User: What surface does this minibinder cover? The target is a nucleotidyltransferase domain-containing protein from the TACK group.

Target sequence: MGCVRKILRIDIGKIWDGRPAIEHLANYIEQLSKLTNVRAVVVIGSRASGTWKLSSDIDAIVVVDKAVSYTELPPPGVVDPRIYTVKELFEAINAAEYELIEAFEEGKVVYDDGIWKEMLKTYEEVKERLKIRRYKKGWRIHAEAKT

Starting binder: MNVTVLFIPASEVPEARRLLEENLPPGGRFEIERGTYPEYAVLALAWADDDDDDDADAAERLVERVKDHFGIRRSRERRLTRARAEERLAA

Here is the predicted structure of the unmutated complex.
Amino acid sequence: MGCVRKILRIDIGKIWDGRPAIEHLANYIEQLSKLTNVRAVVVIGSRASGTWKLSSDIDAIVVVDKAVSYTELPPPGVVDPRIYTVKELFEAINAAEYELIEAFEEGKVVYDDGIWKEMLKTYEEVKERLKIRRYKKGWRIHAEAKT
Amino acid sequence: MNVTVLFIPASEVPEARRLLEENLPPGGRFEIERGTYPEYAVLALAWADDDDDDDADAAERLVERVKDHFGIRRSRERRLTRARAEERLAA
């Protein structure tokens, strides 16, 4: 799997143990890849914005081909993986789920086999339709009134 | 029916089971399953999402009590619909 080598090139800060946070993420993705095909990995939250602390979790959207039972997942450690199948990702984008708005607007893409770039087109259509705009520390969603 | 999933350290399973058995509201159910990896267990709490708001409130307070007791961060919690839970908790 080539995605782990590409992930290791990205800087998302350090953990309490003094090691680069990206190594913890890459290890998790390596273990997950034994169970399903990983299509994209996008860091969100403080590690994407550069406001991380040594104690910060590694919040990541992980796009996969097949769902994995929670009892089969690798130990999360300091990683907080938000795992979506491609179908679930498409549905969540169309539902304007907040963490996906954050992921497409502010996320740090550390691996993408092309699926994230493809889904970006869907996100941009939803953003325009729902007039998604930044508001204070979050996002405002406005649907057009029907006449 | 809603399902709350918590990822708990395997070493905490005996105490978690005792806490849940002592405090589970009527109509609630829980399962604790060891995962493939020895470091953690998966705790699933389910209760009817019926018209009884008092039972739902008690269940939510129990979830918060469990999280506080074991220091479980929000990142180690998943809230699922029944359909999603069946998909993600299937062995």
């Amino acid at each position: 799997m080539g995605c782990v080598r590409k992930i290791l090139r990205i800087d998302i800060g350090k953990i309490w143990d003094g090691r680069p946070a990206i190594e913890h993420l890459a290890n998790y993705i390596e273990q997950l890849s034994k169970l399903t095909n990983v299509r994209a990995v996008v860091v969100i939250g403080s590690r994407a914005s550069g406001t991380w602390k040594l104690s910060s979790d590694i919040d990541a959207i992980v796009v996969v081909d097949k769902a994995v039972s929670y009892t089969e997942l690798p130990p999360p450690g300091v990683v907080d993986p938000r795992i979506y199948t491609v179908k679930e990702l498409f549905e969540a984008i169309n539902a304007a789920e907040y963490e996906l708005i954050e992921a497409f607007e502010e996320g740090k893409v550390v691996y993408d086999d092309g699926i994230w770039k493809e889904m970006l087109k869907t996100y941009e259509e939803v953003k325009e339709r729902l007039k998604i705009r930044r508001y204070k520390k979050g996002w405002r969603i406005h649907a057009e009134a029907k006449t | 029916m809603n399902v709350t999933v918590l990822f708990i350290p395997a070493s905490e399973v005996p105490e978690a089971r005792r806490l849940l058995e002592e405090n589970l509201p009527p109509g609630g159910r829980f399962e604790i399953e060891r995962g493939t990896y020895p470091e953690y267990a998966v705790l699933a709490l389910a209760w009817a999402d019926d018209d009884d708001d008092d039972d739902a409130d008690a269940a939510e307070r129990l979830v918060e009590r469990v999280k506080d007791h074991f220091g479980i961060r929000r990142s180690r919690e998943r809230r699922l619909t029944r359909a999603r839970a069946e998909e993600r908790l299937a062995a």

Model: It covers a loop of the target containing Tyr70, Thr71, Leu73 and Pro74 to Pro76, the following strand from Asp80, and Glu88 on a helix. Every structure and outcome here is computed, not measured in an assay.

User: What does the binder replacement R76L do in the first trial? Arg76 lies against the target's Pro76 and hydrogen-bonds to its Gly77 and Val79 backbone.

Model: Predicted binding is about unchanged, so the starting design stays. No reliable pose emerges to show what leucine does.

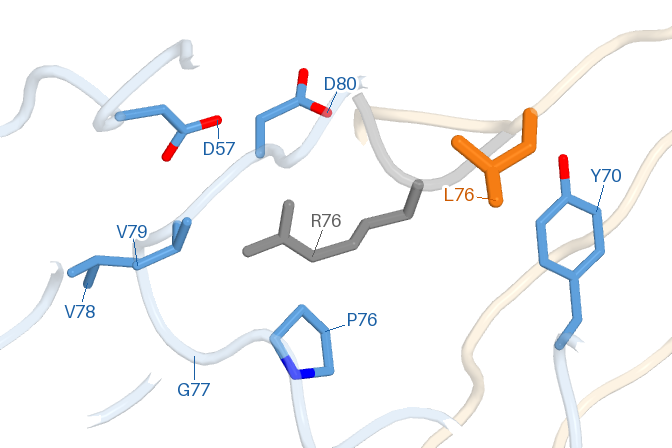
R76L near the target's Pro76, Gly77 and Val79, with the old side chain gray, the new one orange and target residues blue. Throughout, dashed lines are the polar contacts of just the one model drawn; the text follows the consensus of the predictions, so the two can differ.

User: And M1R+G35S+V42G+L43F? Val42 rests on the target's Tyr70 and Thr71, Gly35 grazes Thr71, and the others lack steady contacts.

Model: The set is expected to hurt and is dropped. Its pose is uncertain, but losing valine's nonpolar surface may contribute.

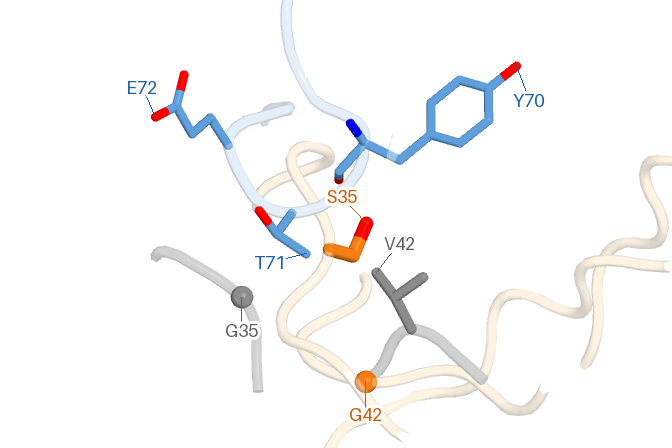
V42G and G35S by the target's Tyr70 and Thr71.

User: What about E39A, at a loop residue that just brushes the target's Pro75?

Model: It is computed to be unfavorable and is discarded. There is no dependable pose, and so faint a contact does not explain the loss.

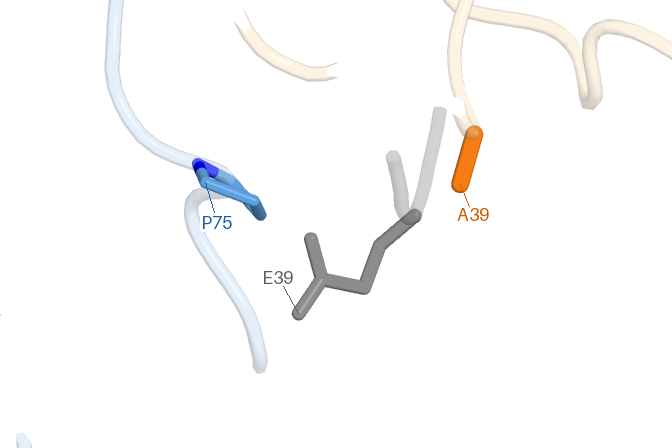
E39A beside the target's Pro75.

User: How does E31R+E33M+R74N+R76L fare? Glu31 has no steady partner, Glu33 grazes the target's Thr71, Arg74 sits near its Arg82, and Arg76 bonds to its backbone.

Model: It is predicted to boost binding and becomes the best design so far. Met33 packs against the target's Thr71, Leu76 against its Pro76 and Pro81, and Asn74 hydrogen-bonds to its Gly77 and Val79 backbone. Asparagine may relieve charge repulsion while supplying the bonds Arg76 gives up, though no single replacement can be credited.

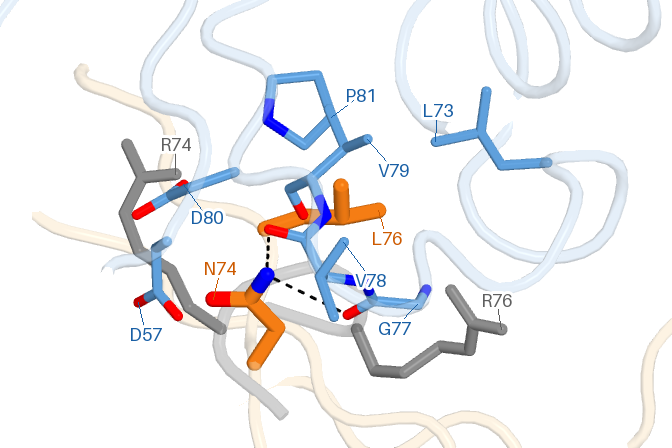
R76L and R74N near the target's Gly77, Val79 and Pro81.

User: Next is V3E+R34I+R88Q. Val3 lacks steady contact, Arg34 skims the target's Thr71, and Arg88 leans on its Tyr70.

Model: This variant is far less likely to bind, by the model, and is set aside. Its placement is unresolved; shortening Arg88 could cost packing on that ring.

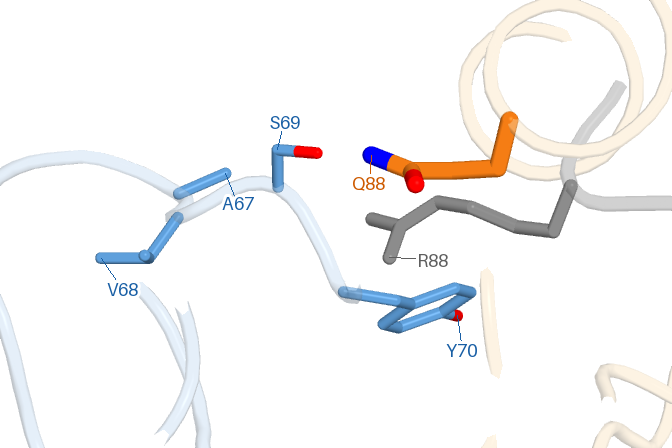
R88Q near the target's Ser69 and Tyr70.

User: And T36H+N74D+L76A+R78K? Thr36 bonds backbone to backbone with the target's Thr71, Asn74 and Leu76 hold the stretch from its Pro76 to Pro81, and Arg78 grazes its Tyr70 and Ile83.

Model: These are expected to hurt badly and are dropped. No trustworthy pose results, but aspartate cannot donate asparagine's side-chain hydrogen bonds, and alanine offers less packing surface.

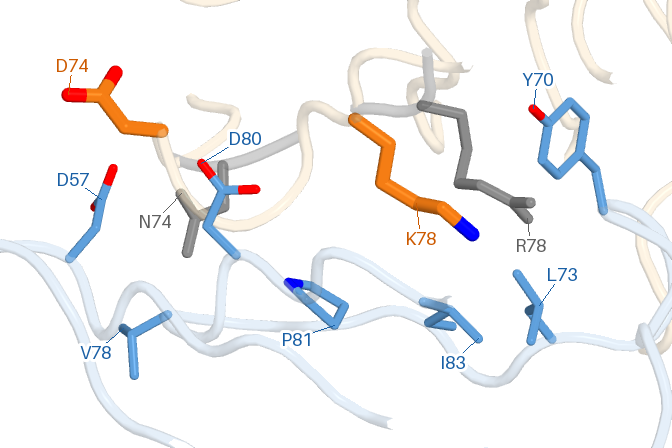
R78K and N74D near the target's Val78, Asp80 and Ile83.

User: What of F7W+S75A+R79N? Phe7 lies along the target's Leu73 to Pro76, Ser75 brushes its Asp80, and Arg79 has no steady partner.

Model: The combination is computed to be favorable and is carried forward. Trp7 covers the target's Pro75 and Pro76, and the binder's Arg73 gains a salt bridge to its Asp57. A broad aromatic ring plausibly suits prolines, but its share of the gain is unknown.

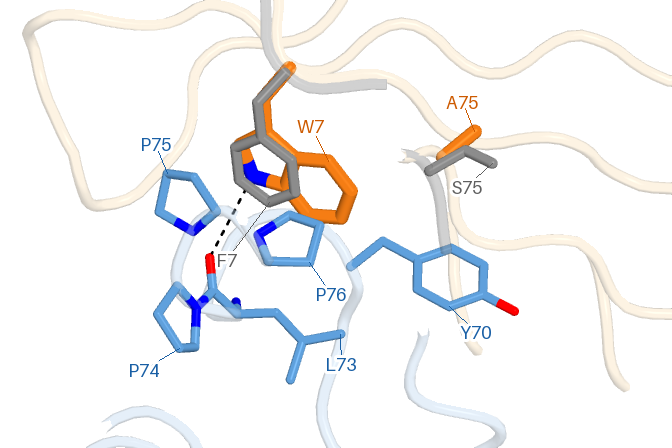
F7W and S75A with the target's Leu73 to Pro76.

User: What happens with E87R? This helix residue makes only glancing contact with the target's Ala67.

Model: It is expected to help, and it is kept. Arg87 packs on the target's Ala67 and forms a salt bridge with its Glu88, while the binder's Arg78 shifts to pair with its Asp80. Matching an acidic neighbor with a positive charge is the likely reason.

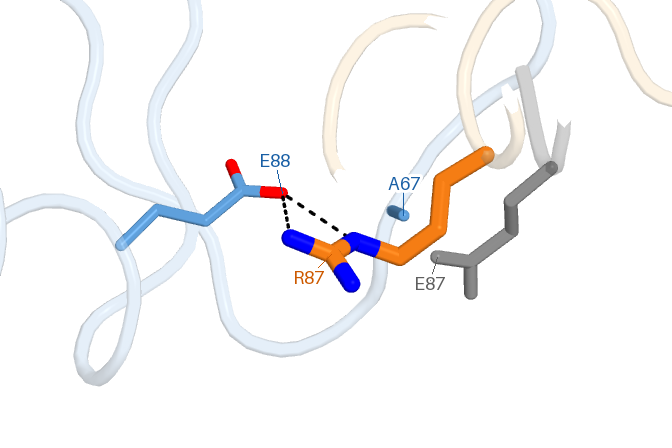
E87R by the target's Ala67 and Glu88.

User: How about R34P+N74R+L76R+R84E? Arg34 skims the target's Thr71, Asn74 bonds to its Gly77, Leu76 touches its Tyr70, Pro76 and Asp80, and Arg84 pairs with its Glu97.

Model: Predicted binding is greatly diminished, so none is kept. The pose is unclear, but Glu84 would put a negative charge among the target's glutamates, and both arginines may fit poorly.

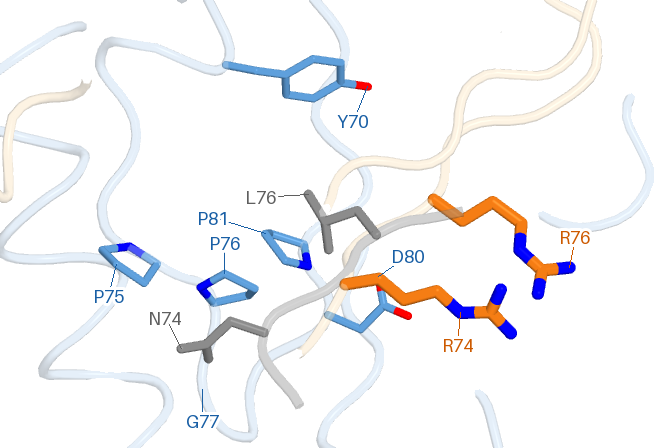
L76R and N74R near the target's Pro76, Gly77 and Asp80.

User: And G35E+Y37N+H69R+N74Q? Gly35 grazes the target's Thr71, Tyr37 covers its Leu73 to Pro75, His69 has no steady contact, and Asn74 bonds to its Gly77.

Model: The group is computed to be strongly unfavorable and is left behind. Without a reliable pose, one guess is that glutamine is too long to reproduce Asn74's bond.

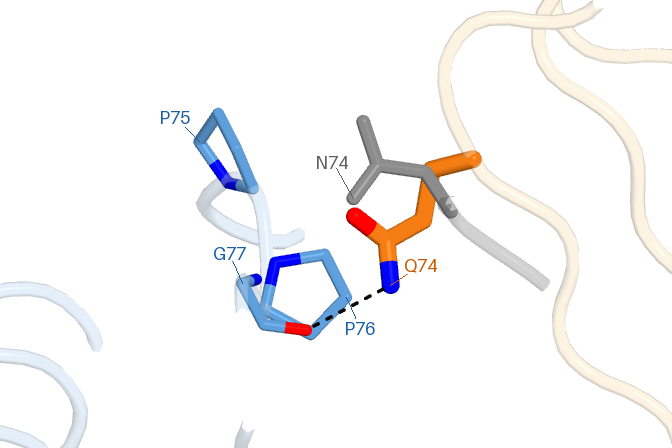
N74Q by the target's Pro75, Pro76 and Gly77.

User: What does Y40W do? Tyr40 rests on the target's Pro75.

Model: It is expected to make little difference, so tyrosine stays. Trp40 rests on the same proline, suggesting either ring suffices.

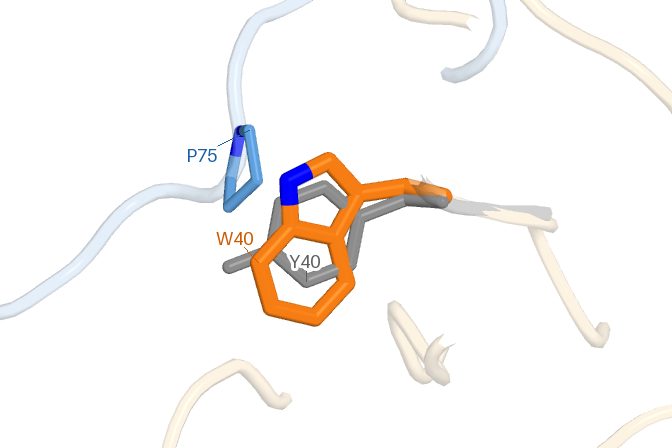
Y40W beside the target's Pro75.

User: What about W7L+V42N+L43F+A90L? Trp7 touches the target's Tyr70, Pro75 and Pro76, Val42 its Thr71, and Ala90's backbone its Ser69. Leu43 has no steady partner.

Model: By the model, this design is much less likely to bind, and it is dropped. Its pose is undetermined; a smaller residue at 7 and a polar one at 42 may both weaken packing.

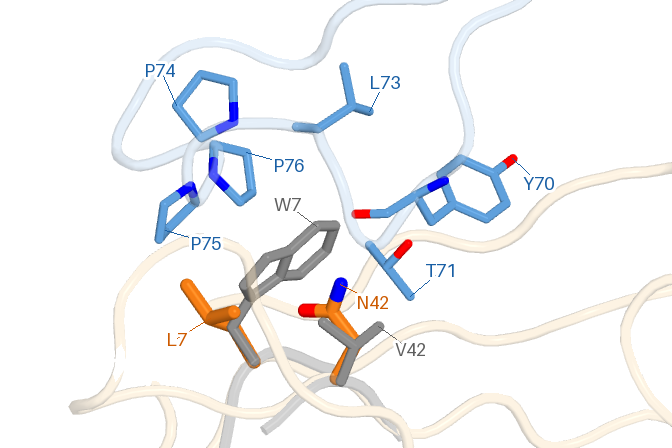
W7L and V42N near the target's Tyr70, Thr71 and Pro75.

User: And W7F+M33L+L76R+R87E? Trp7 and Leu76 share the target's Tyr70 and Pro76, Met33 meets its Thr71, and Arg87 pairs with its Glu88.

Model: They are predicted to diminish binding sharply and are not adopted. Phe7 leaves the target's prolines, Arg76 returns to backbone bonding, and Leu33 keeps the Thr71 contact. Glu87 faces the target's Glu88, a repulsion that probably contributes, given the trial of E87R alone.

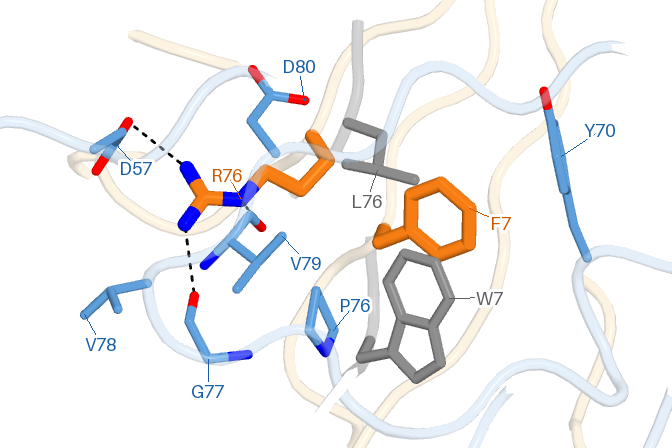
L76R and W7F with the target's Tyr70, Pro76, Gly77 and Val79.

User: What does N74F do alone? Asn74 packs on the target's Pro75 and Pro76 and bonds to its Gly77 backbone.

Model: It is expected to hurt severely, so asparagine stays. Phe74 makes no lasting target contact. The spot seems to need a compact hydrogen-bond donor, consistent with aspartate, arginine and glutamine all appearing in losing combinations.

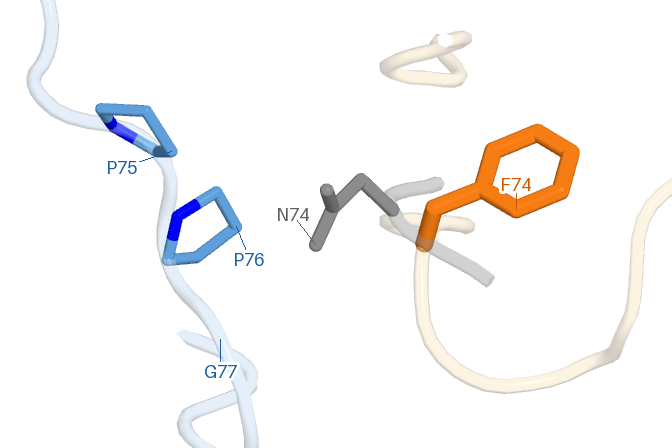
N74F near the target's Pro75, Pro76 and Gly77.

User: How does G35Q+Y37N+D53E+A59V fare? Gly35 grazes the target's Thr71, Tyr37 covers its Leu73 to Pro75, and the two helix residues lack steady contacts.

Model: It is computed to be about neutral and is not kept. Gln35 bonds to the target's Thr71 and Leu73 backbone, but Asn37 loses tyrosine's packing, and the binder's Thr36 and Val42 lose contacts with Thr71. Gains and losses may cancel.

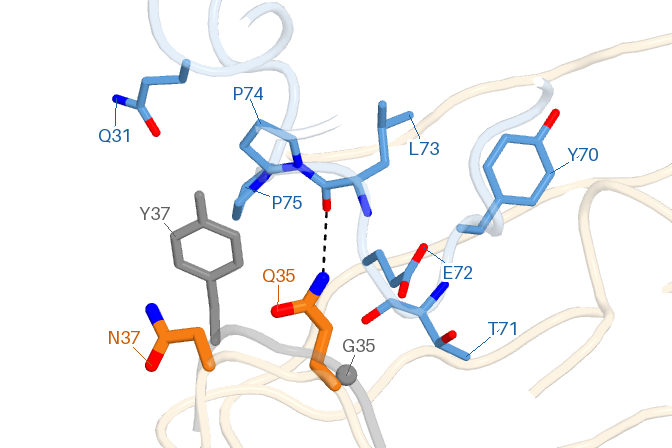
G35Q and Y37N along the target's Thr71 to Pro75.

User: And G28A+R34P+G35Q+Y37N? Gly28 has no steady partner, Arg34 skims the target's Thr71, and Gly35 and Tyr37 sit as before.

Model: This set is predicted to boost binding and becomes the best design so far. Gln35 bonds to the target's backbone at Tyr70 as well as Thr71 and Leu73, and the binder's Trp7 reaches Leu73. Ala28 and Pro34 add no contacts but may stiffen the binder and position the glutamine.

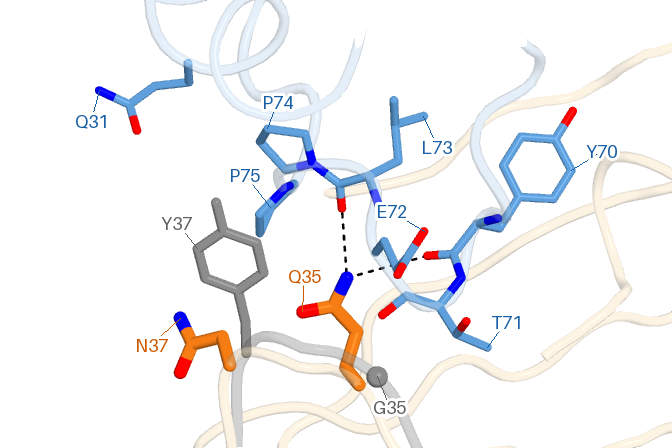
G35Q and Y37N near the target's Tyr70, Thr71 and Leu73.

User: What about H69R, at a helix position without steady target contact?

Model: Expected binding hardly moves, and histidine stays. The arginine finds no partner either, which probably explains it.

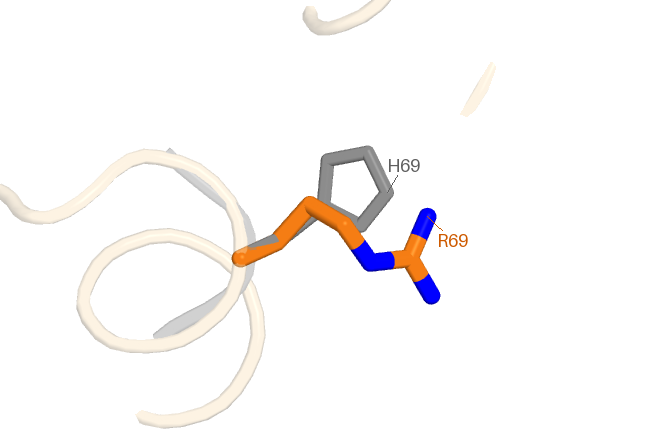
H69R, with no target residue close enough to draw.

User: Which design is best overall?

Model: The one completed by G28A+R34P+G35Q+Y37N, which also carries E31R+E33M+R74N+R76L, F7W+S75A+R79N and E87R. Its interface is confidently modelled, and it is predicted to bind far better than the start.

Final binder: MNVTVLWIPASEVPEARRLLEENLPPGARFRIMPQTNPEYAVLALAWADDDDDDDADAAERLVERVKDHFGIRNALERNLTRARAERRLAA

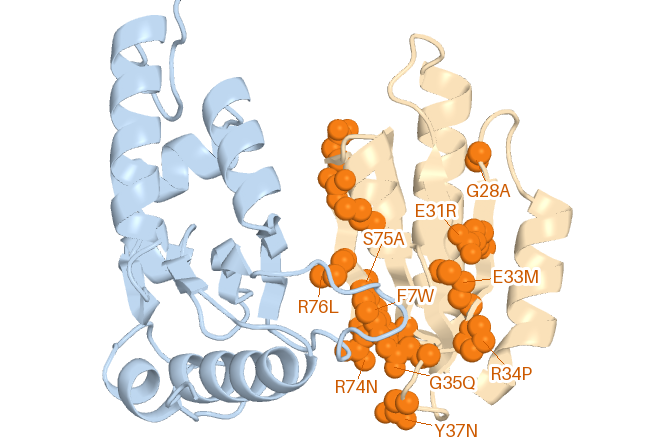
The final complex, with the target pale blue, the binder pale orange and changed side chains as orange spheres.

User: So what does this target want from a binder?

Model: The predictions favor nonpolar cover for the target's Tyr70 and Thr71, from the binder's Val5, Met33, Val42, Leu76 and Leu89, and aromatic rings at binder positions 7 and 40 against its prolines. Its exposed loop backbone suits neutral hydrogen-bond donors, Gln35 and Asn74. Its acidic Asp80, Glu88 and Glu97 suit arginines at binder positions 78, 84, 87 and 88.

The predictions argue against a bulky ring at binder position 74 and an acid at 87. Less certainly, since these come only in groups, they discourage an acid at 84 and shrinking the side chains at 7, 42, 76 or 88.